Q: What is the target, and where does the binder sit on it?

A: It is a phosphate transport system protein from Nocardioides, possibly a single domain of it. The site is a mostly helical surface that mixes nonpolar and charged side chains.

Q: The target sequence is: MQITADLDHLLRETASAFRDVLHAVLDDDLGRARSVLAASAVRRDLARAATDELRARPFVPAPQLCAQLQFVADVSRVGDLVDDLARQVVRADDAVELTPARRMEVAVLLDAGGRRLQQLLAGPAGPVMDPAYRGCGAALFEVADHGGRDASSVVETCGVLAAVLLQASRHASRAA

The starting design, a 65-residue minibinder, is: RRAIDLFKEALEENGLEISDLSEEHQAEVERIQKMPKDDADKSLAMLYFKIVDELPEEFKGVVNR

Predicted starting complex, target first:
Amino acid sequence: MQITADLDHLLRETASAFRDVLHAVLDDDLGRARSVLAASAVRRDLARAATDELRARPFVPAPQLCAQLQFVADVSRVGDLVDDLARQVVRADDAVELTPARRMEVAVLLDAGGRRLQQLLAGPAGPVMDPAYRGCGAALFEVADHGGRDASSVVETCGVLAAVLLQASRHASRAA
Amino acid sequence: RRAIDLFKEALEENGLEISDLSEEHQAEVERIQKMPKDDADKSLAMLYFKIVDELPEEFKGVVNR
């Protein structure tokens, strides 16, 4: 997949949000969480610009264009989920329910997700998905699914985030 | 709040102390504590997950949530 300037910028901003939320979760850092939320409009504008740029390209086969548009949509959705995590950190209610073990698990997912986004910046022939990343995502998804009624909304959001990151990776592969 | 304290508390949830860890993992904890804070935070979380992933299944079934 050929990365445009706006898509490249969107990916960098989204990876930065992952880092900021990771530290917000580990350190209860409200400032970092607020920074993520303050950048949300920029990420949304970049997603729109990237979409418009892709649709303006001549001579792109329809299946490839479809995969590219789906990828941009997935990255935008990932950013919305990261915003949800940041909001939960800012609100005291959800932060109180997150155990030390859960904070570590969330941090692993966020680090793995941020690293995956940076790998996509390296180009369309990026490395194969890290087995450790796949294992972390599956573990958090399992916790979210089994903890349903008693799971914190942070854990539930992370489960959805892991699923959307996998979908984005699949669309990026198809878009190549 | 410091990520090393959170790491220790997370181990305690699994019935572990740092002294229970392998020599390799204990050395890794010491190495991580010399890193810049942001790198150390990420490395502690990754180490925690690796340690828990290596635990026997019967051990995981005993830990209360």

What do the comparisons rest on?

A: Structures and outcomes alike are computed predictions, not measurements. Each step is made on the best design so far and compared with it.

Q: Binder Tyr48, in helix 3, rests against target Ala101 and Met104. What is the net effect of Y48I?

A: A large predicted loss in binding, with no reliable placement on the target. Isoleucine may lack the reach and broad face of the ring.

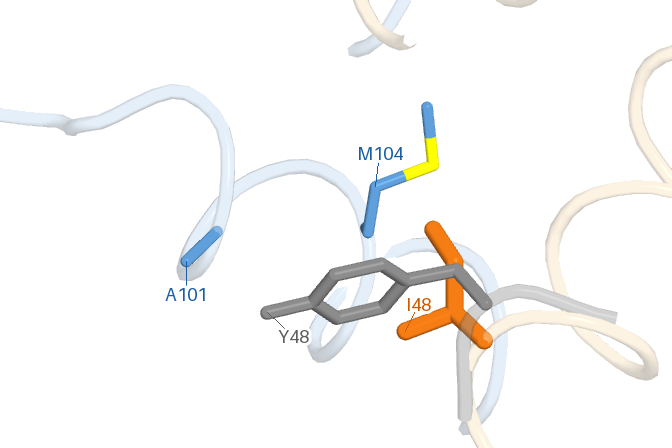
Y48I is laid onto the earlier pose by target Ala101 and Met104, with the old side chain gray, the new one orange and target residues blue. In every panel, a dashed line is a polar contact in that particular model; the text goes by what most predictions agree on, which may be fewer bonds.

Q: In binder helix 3, Lys37 forms a salt bridge with target Asp27, Leu44 grazes target Met104, and Phe49 meets target Val108, Cys136 and Ala139. How does K37N+L44W+F49V alter recognition?

A: Predicted recognition worsens greatly, and the binding arrangement is uncertain. The lost charge or tryptophan's bulk could be responsible, but the changes cannot be separated.

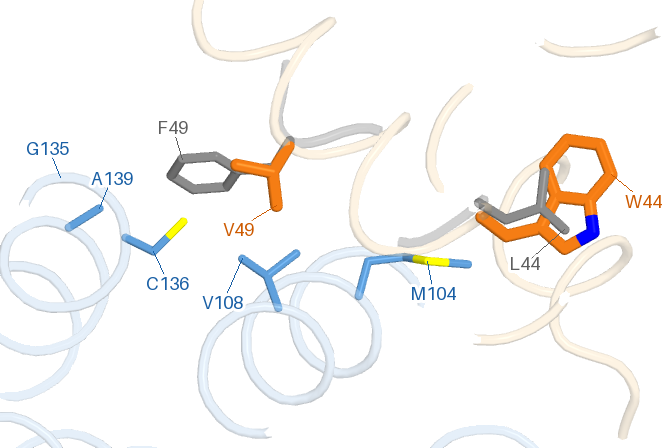
F49V and L44W are overlaid on the earlier pose by target Met104, Val108, Gly135, Cys136 and Ala139.

Q: Binder Glu9, in helix 1, lies against target Pro100. Should I worry that E9I might wreck binding?

A: Yes, binding is predicted to worsen sharply, with no dependable pose. The contacts do not explain why, since a nonpolar side chain could plausibly suit proline.

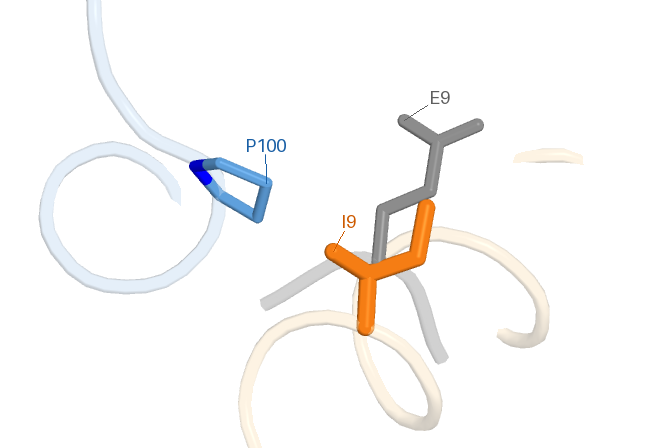
E9I is shown with target Pro100.

Q: In binder helix 1, Leu6 nestles among target Leu26, Pro100, Arg103 and Met104. Binder Ala3 and Phe7 brush target Met104, and Ala3 also target Asp27. Is the binder improved by A3L+L6D+F7Y?

A: It appears not; predicted binding is far worse and the placement unclear. Burying aspartate in a largely nonpolar patch is a likely cost, though that change is not isolated.

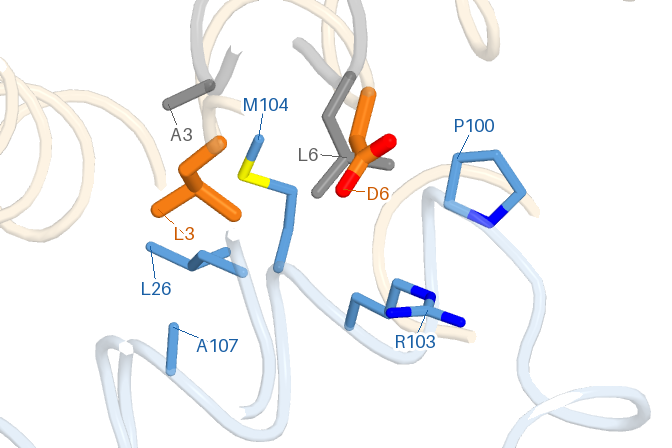
L6D and A3L are overlaid on the earlier pose by target Leu26, Pro100, Arg103, Met104 and Ala107.

Q: L6W+D41H+A45I changes that leucine again, along with two binder residues in helix 3. Asp41 hydrogen-bonds to target His23 and touches target Leu26, close to the like charge of target Asp27, while Ala45 skims target Met104, Ala107 and Val108. Does this variant bind more tightly or more loosely?

A: Far more loosely, by prediction, and without a trustworthy pose. All three side chains grow, so crowding is plausible.

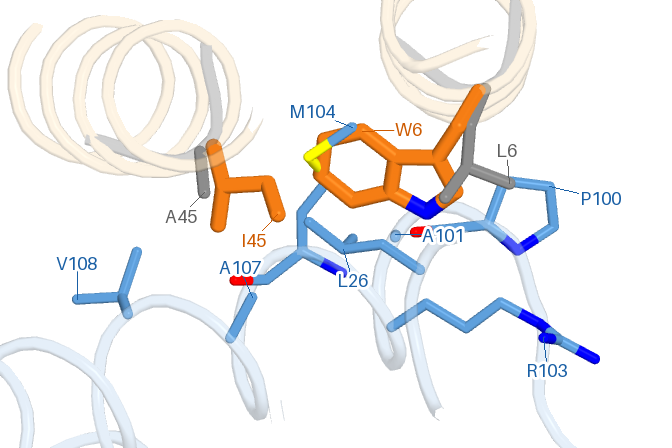
L6W and A45I are overlaid on the earlier pose by target Leu26, Pro100, Ala101, Arg103, Met104, Ala107 and Val108.

Q: Binder Ala10, in helix 1, touches target Pro100. Suppose I say A10V would impair recognition. True?

A: True, predicted recognition is badly impaired, and no clear pose emerges. The helix probably lies too close to the target here to fit a branched side chain.

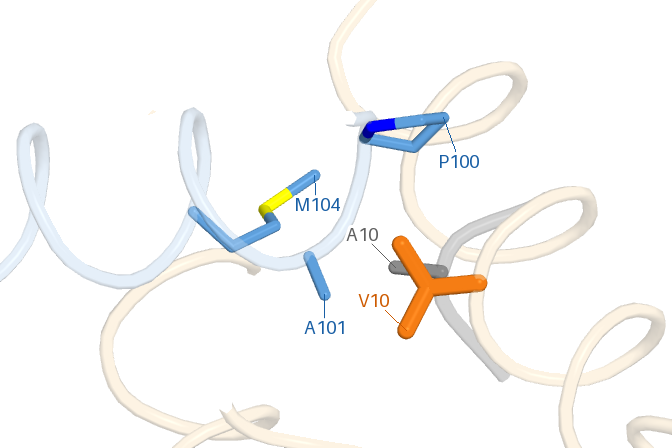
A10V is overlaid on the earlier pose by target Pro100, Ala101 and Met104.

Q: Binder Glu13, in helix 1, contacts target Pro100 and Ala101 and hydrogen-bonds to the latter's backbone. What is the net effect of E13D?

A: A net loss in predicted binding, with the placement in doubt. Aspartate keeps the charge but is one carbon shorter, so it may not reach that backbone.

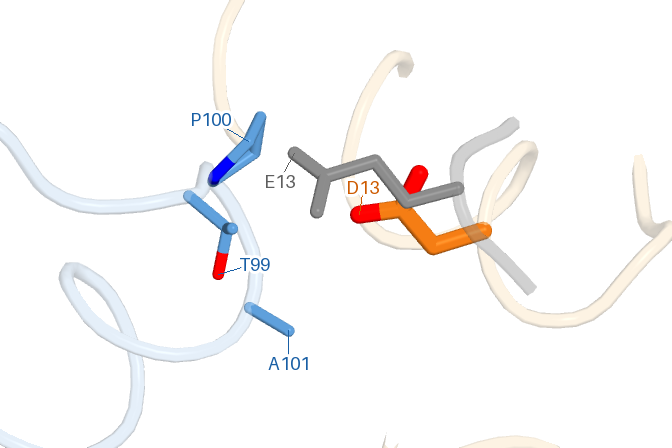
E13D is shown with target Thr99, Pro100 and Ala101.

Q: Binder Ala10 and Glu13 both meet target Pro100, and the binder's terminal Arg65 grazes target Arg102 and Val143. How does A10F+E13W+R65W alter recognition?

A: Modelled recognition becomes much worse, with no settled pose. Two large rings beside the proline could force helix 1 away, although no single change can be blamed.

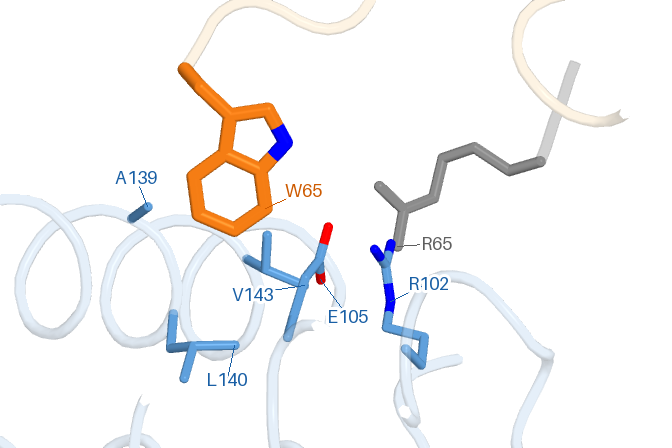
R65W is overlaid on the earlier pose by target Arg102, Glu105, Ala139, Leu140 and Val143.

Q: A10I again replaces the binder alanine facing target Pro100. Is there cause for worry?

A: Yes, binding is expected to fall steeply, and the binder cannot be placed reliably. As with valine, lack of room seems likely.

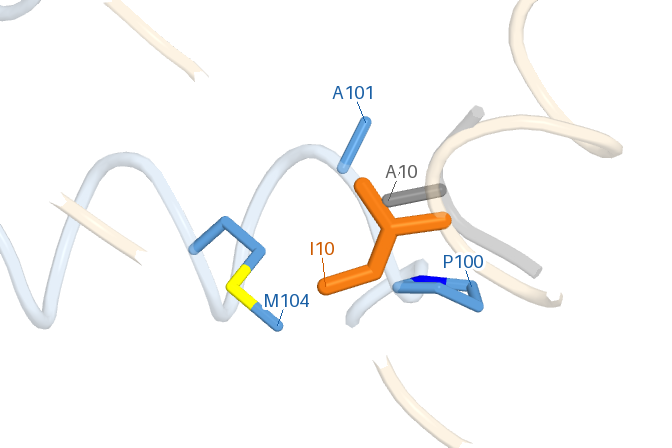
A10I is overlaid on the earlier pose by target Pro100, Ala101 and Met104.

Q: The start is still the best design so far, then. Its Phe49 lies against target Val108, Cys136 and Ala139. Does F49A improve it?

A: It appears so; predicted binding is far better, and F49A is carried forward. Binder Ala49 touches target Val108 and Tyr133. Elsewhere, binder Ala3 gains contact with target Leu26, binder Ala10 with target Met104, and binder Glu13 hydrogen-bonds to target Thr99. Binder Lys42 eases away from target Asp111, and binder Tyr48 from target Ala101. These scattered shifts suggest that removing the ring lets the whole binder seat better.

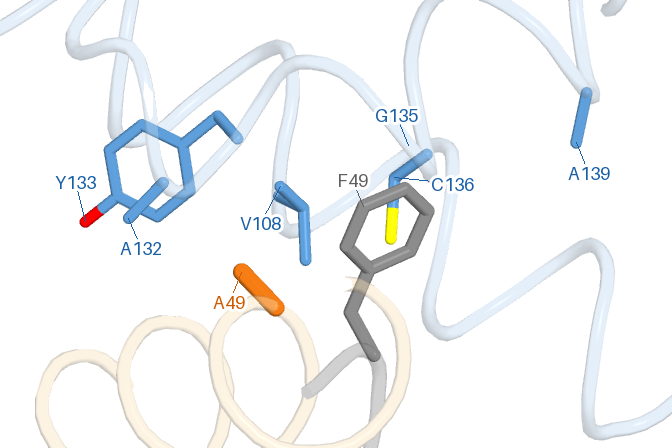
F49A is shown with target Val108, Ala132, Tyr133, Gly135, Cys136 and Ala139.

Q: Binder Arg2, early in helix 1, lightly contacts target Leu26 and Asp27. Does R2P bind more tightly or more loosely than the best design so far?

A: More loosely, in the prediction. Proline makes no lasting target contact. Binder Ala3 loses its packing with target Leu26, as do binder Phe7 and Ala10 with target Met104, although binder Met46 gains target Val108 and binder Tyr48 regains target Ala101. Proline may disturb how helix 1 sits.

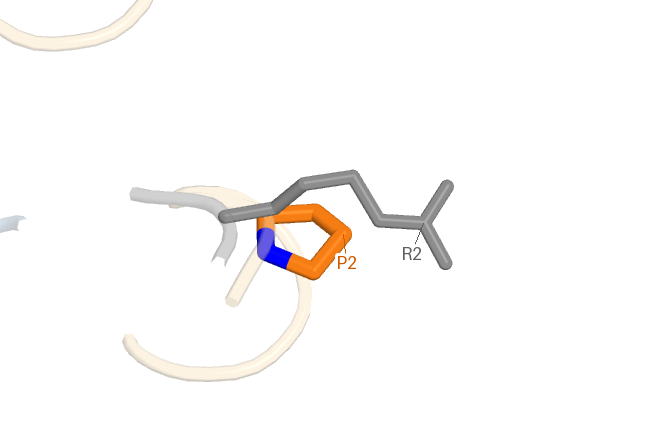
R2P is shown with no target residue close enough to draw.

Q: The binder's first residue, Arg1, skims target Leu26, Asp27 and Asp28. Binder Asp41 still bonds to target His23, and binder Met46, in helix 3, touches target Tyr133. R1N+D41K+M46D would impair recognition: true?

A: True, it is predicted to suffer greatly, leaving no credible pose. Aspartate may sacrifice the contact with tyrosine, or lysine may fit poorly by histidine; this step cannot distinguish them.

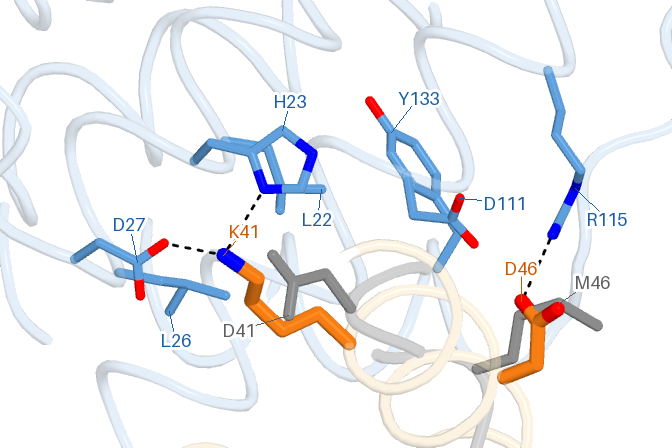
D41K and M46D are shown with target Leu22, His23, Leu26, Asp27, Asp111, Arg115 and Tyr133.

Q: Binder Leu44 only just reaches target Met104. What is the net effect of L44R?

A: A large loss in computed binding, with the pose unresolved. So faint a contact does not explain it, though leucine might support the binder's own fold.

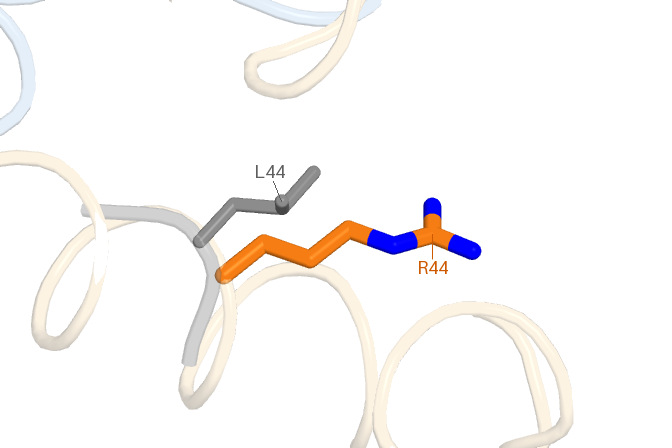
L44R is overlaid on the earlier pose, with no target residue near enough to draw.

Q: Binder Glu9, Ala10 and Glu13 all meet target Pro100. Ala10 also touches target Ala101 and Met104, and Glu13 hydrogen-bonds to target Thr99 and Ala101. How does E9L+A10L+E13D alter recognition?

A: Predicted recognition worsens severely, and the placement is unreliable. Each change matches or resembles one that is harmful alone, so all three may contribute.

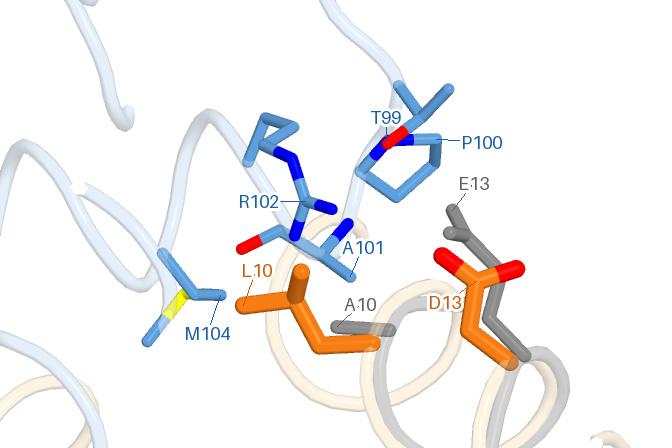
E13D and A10L are overlaid on the earlier pose by target Thr99, Pro100, Ala101, Arg102 and Met104.

Q: Binder Asn14, in helix 1, has no consistent target contact. In helix 3, binder Asp41 bonds to target His23 near target Asp27, and binder Lys42 brushes target Leu22 and Asp111. Should I worry about N14Y+D41N+K42R?

A: No, it is predicted to enhance binding, and all three changes are kept. Binder Asn41 retains the contacts with target His23 and Leu26 and adds a hydrogen bond to target Asp27, probably relieving repulsion between two acids. Binder Arg42 forms a salt bridge with target Asp111 and leans on target Arg19, despite the positive charges of that residue and target Arg115. Binder Tyr14 merely grazes target Glu105. The new polar contacts are the likelier explanation, but no change is tested alone.

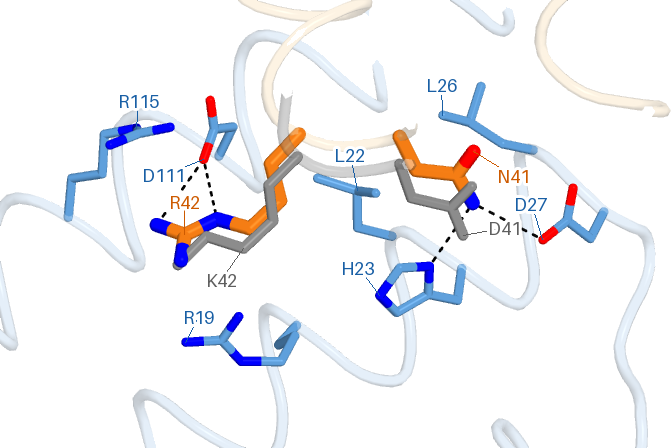
D41N and K42R are shown with target Arg19, Leu22, His23, Leu26, Asp27, Asp111 and Arg115.

Q: Binder Glu17 sits in a loop with no regular partner on the target. Is the binder improved by E17S?

A: It appears not; predicted binding is about the same, and the change is not kept. Serine also finds no lasting partner, which probably explains this.

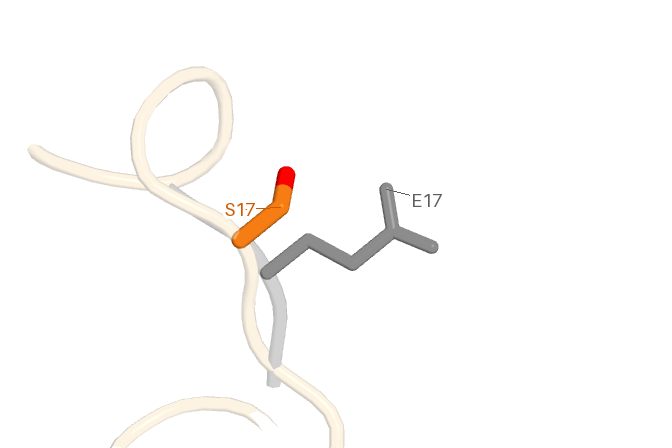
E17S is shown with no target residue within drawing range.

Q: Binder Phe7 rests on target Met104. Does F7V bind more tightly or more loosely?

A: Neither; it is predicted to bind about as well, so phenylalanine stays. Valine still reaches the methionine, suggesting that the ring is dispensable. Binder Ala45 gains contact with target Asp111, while binder Leu6 loses target Leu26.

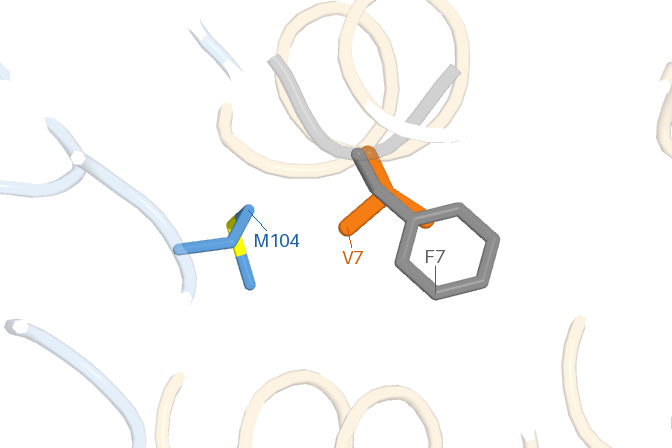
F7V is shown with target Met104.

Q: Binder Met46 lies against target Tyr133. M46E would impair recognition: true?

A: Not true; modelled recognition stays about level, and methionine is retained. Glutamate trades that contact for a salt bridge with target Arg115 but sits near target Asp111, so the effects may cancel. Binder Arg1 also gains a salt bridge with target Asp28.

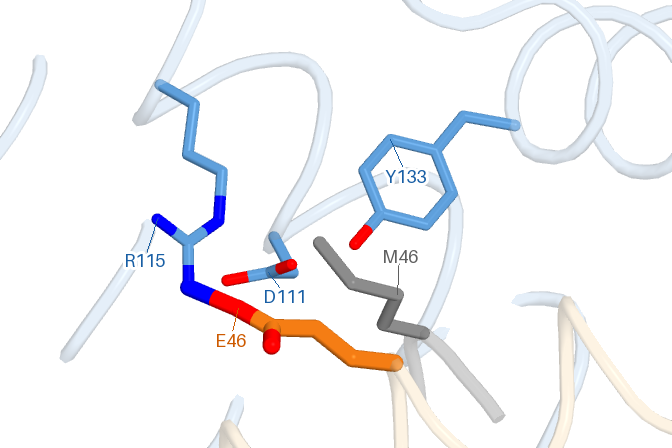
M46E is shown with target Asp111, Arg115 and Tyr133.

Q: Which design is best overall?

A: The one carrying N14Y+D41N+K42R+F49A. It is predicted to bind far better than the start, and its interface is modelled with confidence.

Its sequence is: RRAIDLFKEALEEYGLEISDLSEEHQAEVERIQKMPKDDANRSLAMLYAKIVDELPEEFKGVVNR

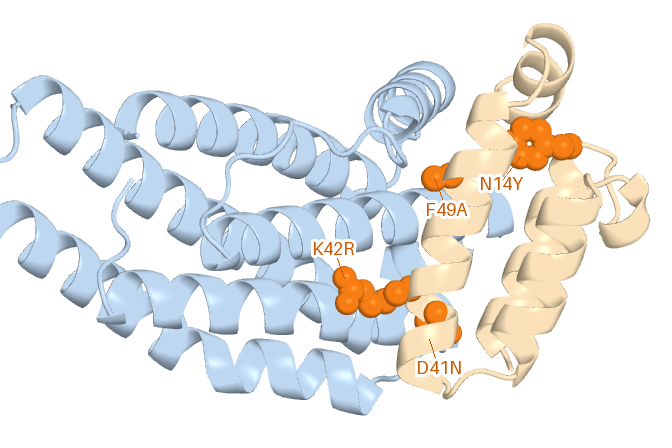
The whole final complex is shown with the target pale blue, the binder pale orange and side chains that differ from the start as orange spheres.

Q: What does this target want from a binder?

A: The predictions favor two helices seated closely over target Leu26, Pro100, Met104 and Val108. In binder helix 1, that means nonpolar Leu6, small Ala10, Glu9 beside the target proline, and Glu13, long enough to reach the backbone of target Ala101. Binder position 7 accepts phenylalanine or valine.

In binder helix 3, they favor aromatic Tyr48 against target Met104 and small Ala49 against target Val108 and Tyr133. Along the polar edge, binder Lys37, Asp38 and Arg42 pair with target Asp27, Arg32 and Asp111 respectively, and neutral binder Asn41 bonds to target His23 and Asp27. Support for binder Asn41 and Arg42 comes only from a combined step, and binder position 46 tolerates methionine or glutamate.

On the binder, the predictions argue against enlarging Ala10, shortening Glu13, or placing isoleucine at 9 or 48, phenylalanine at 49, proline at 2 or arginine at 44.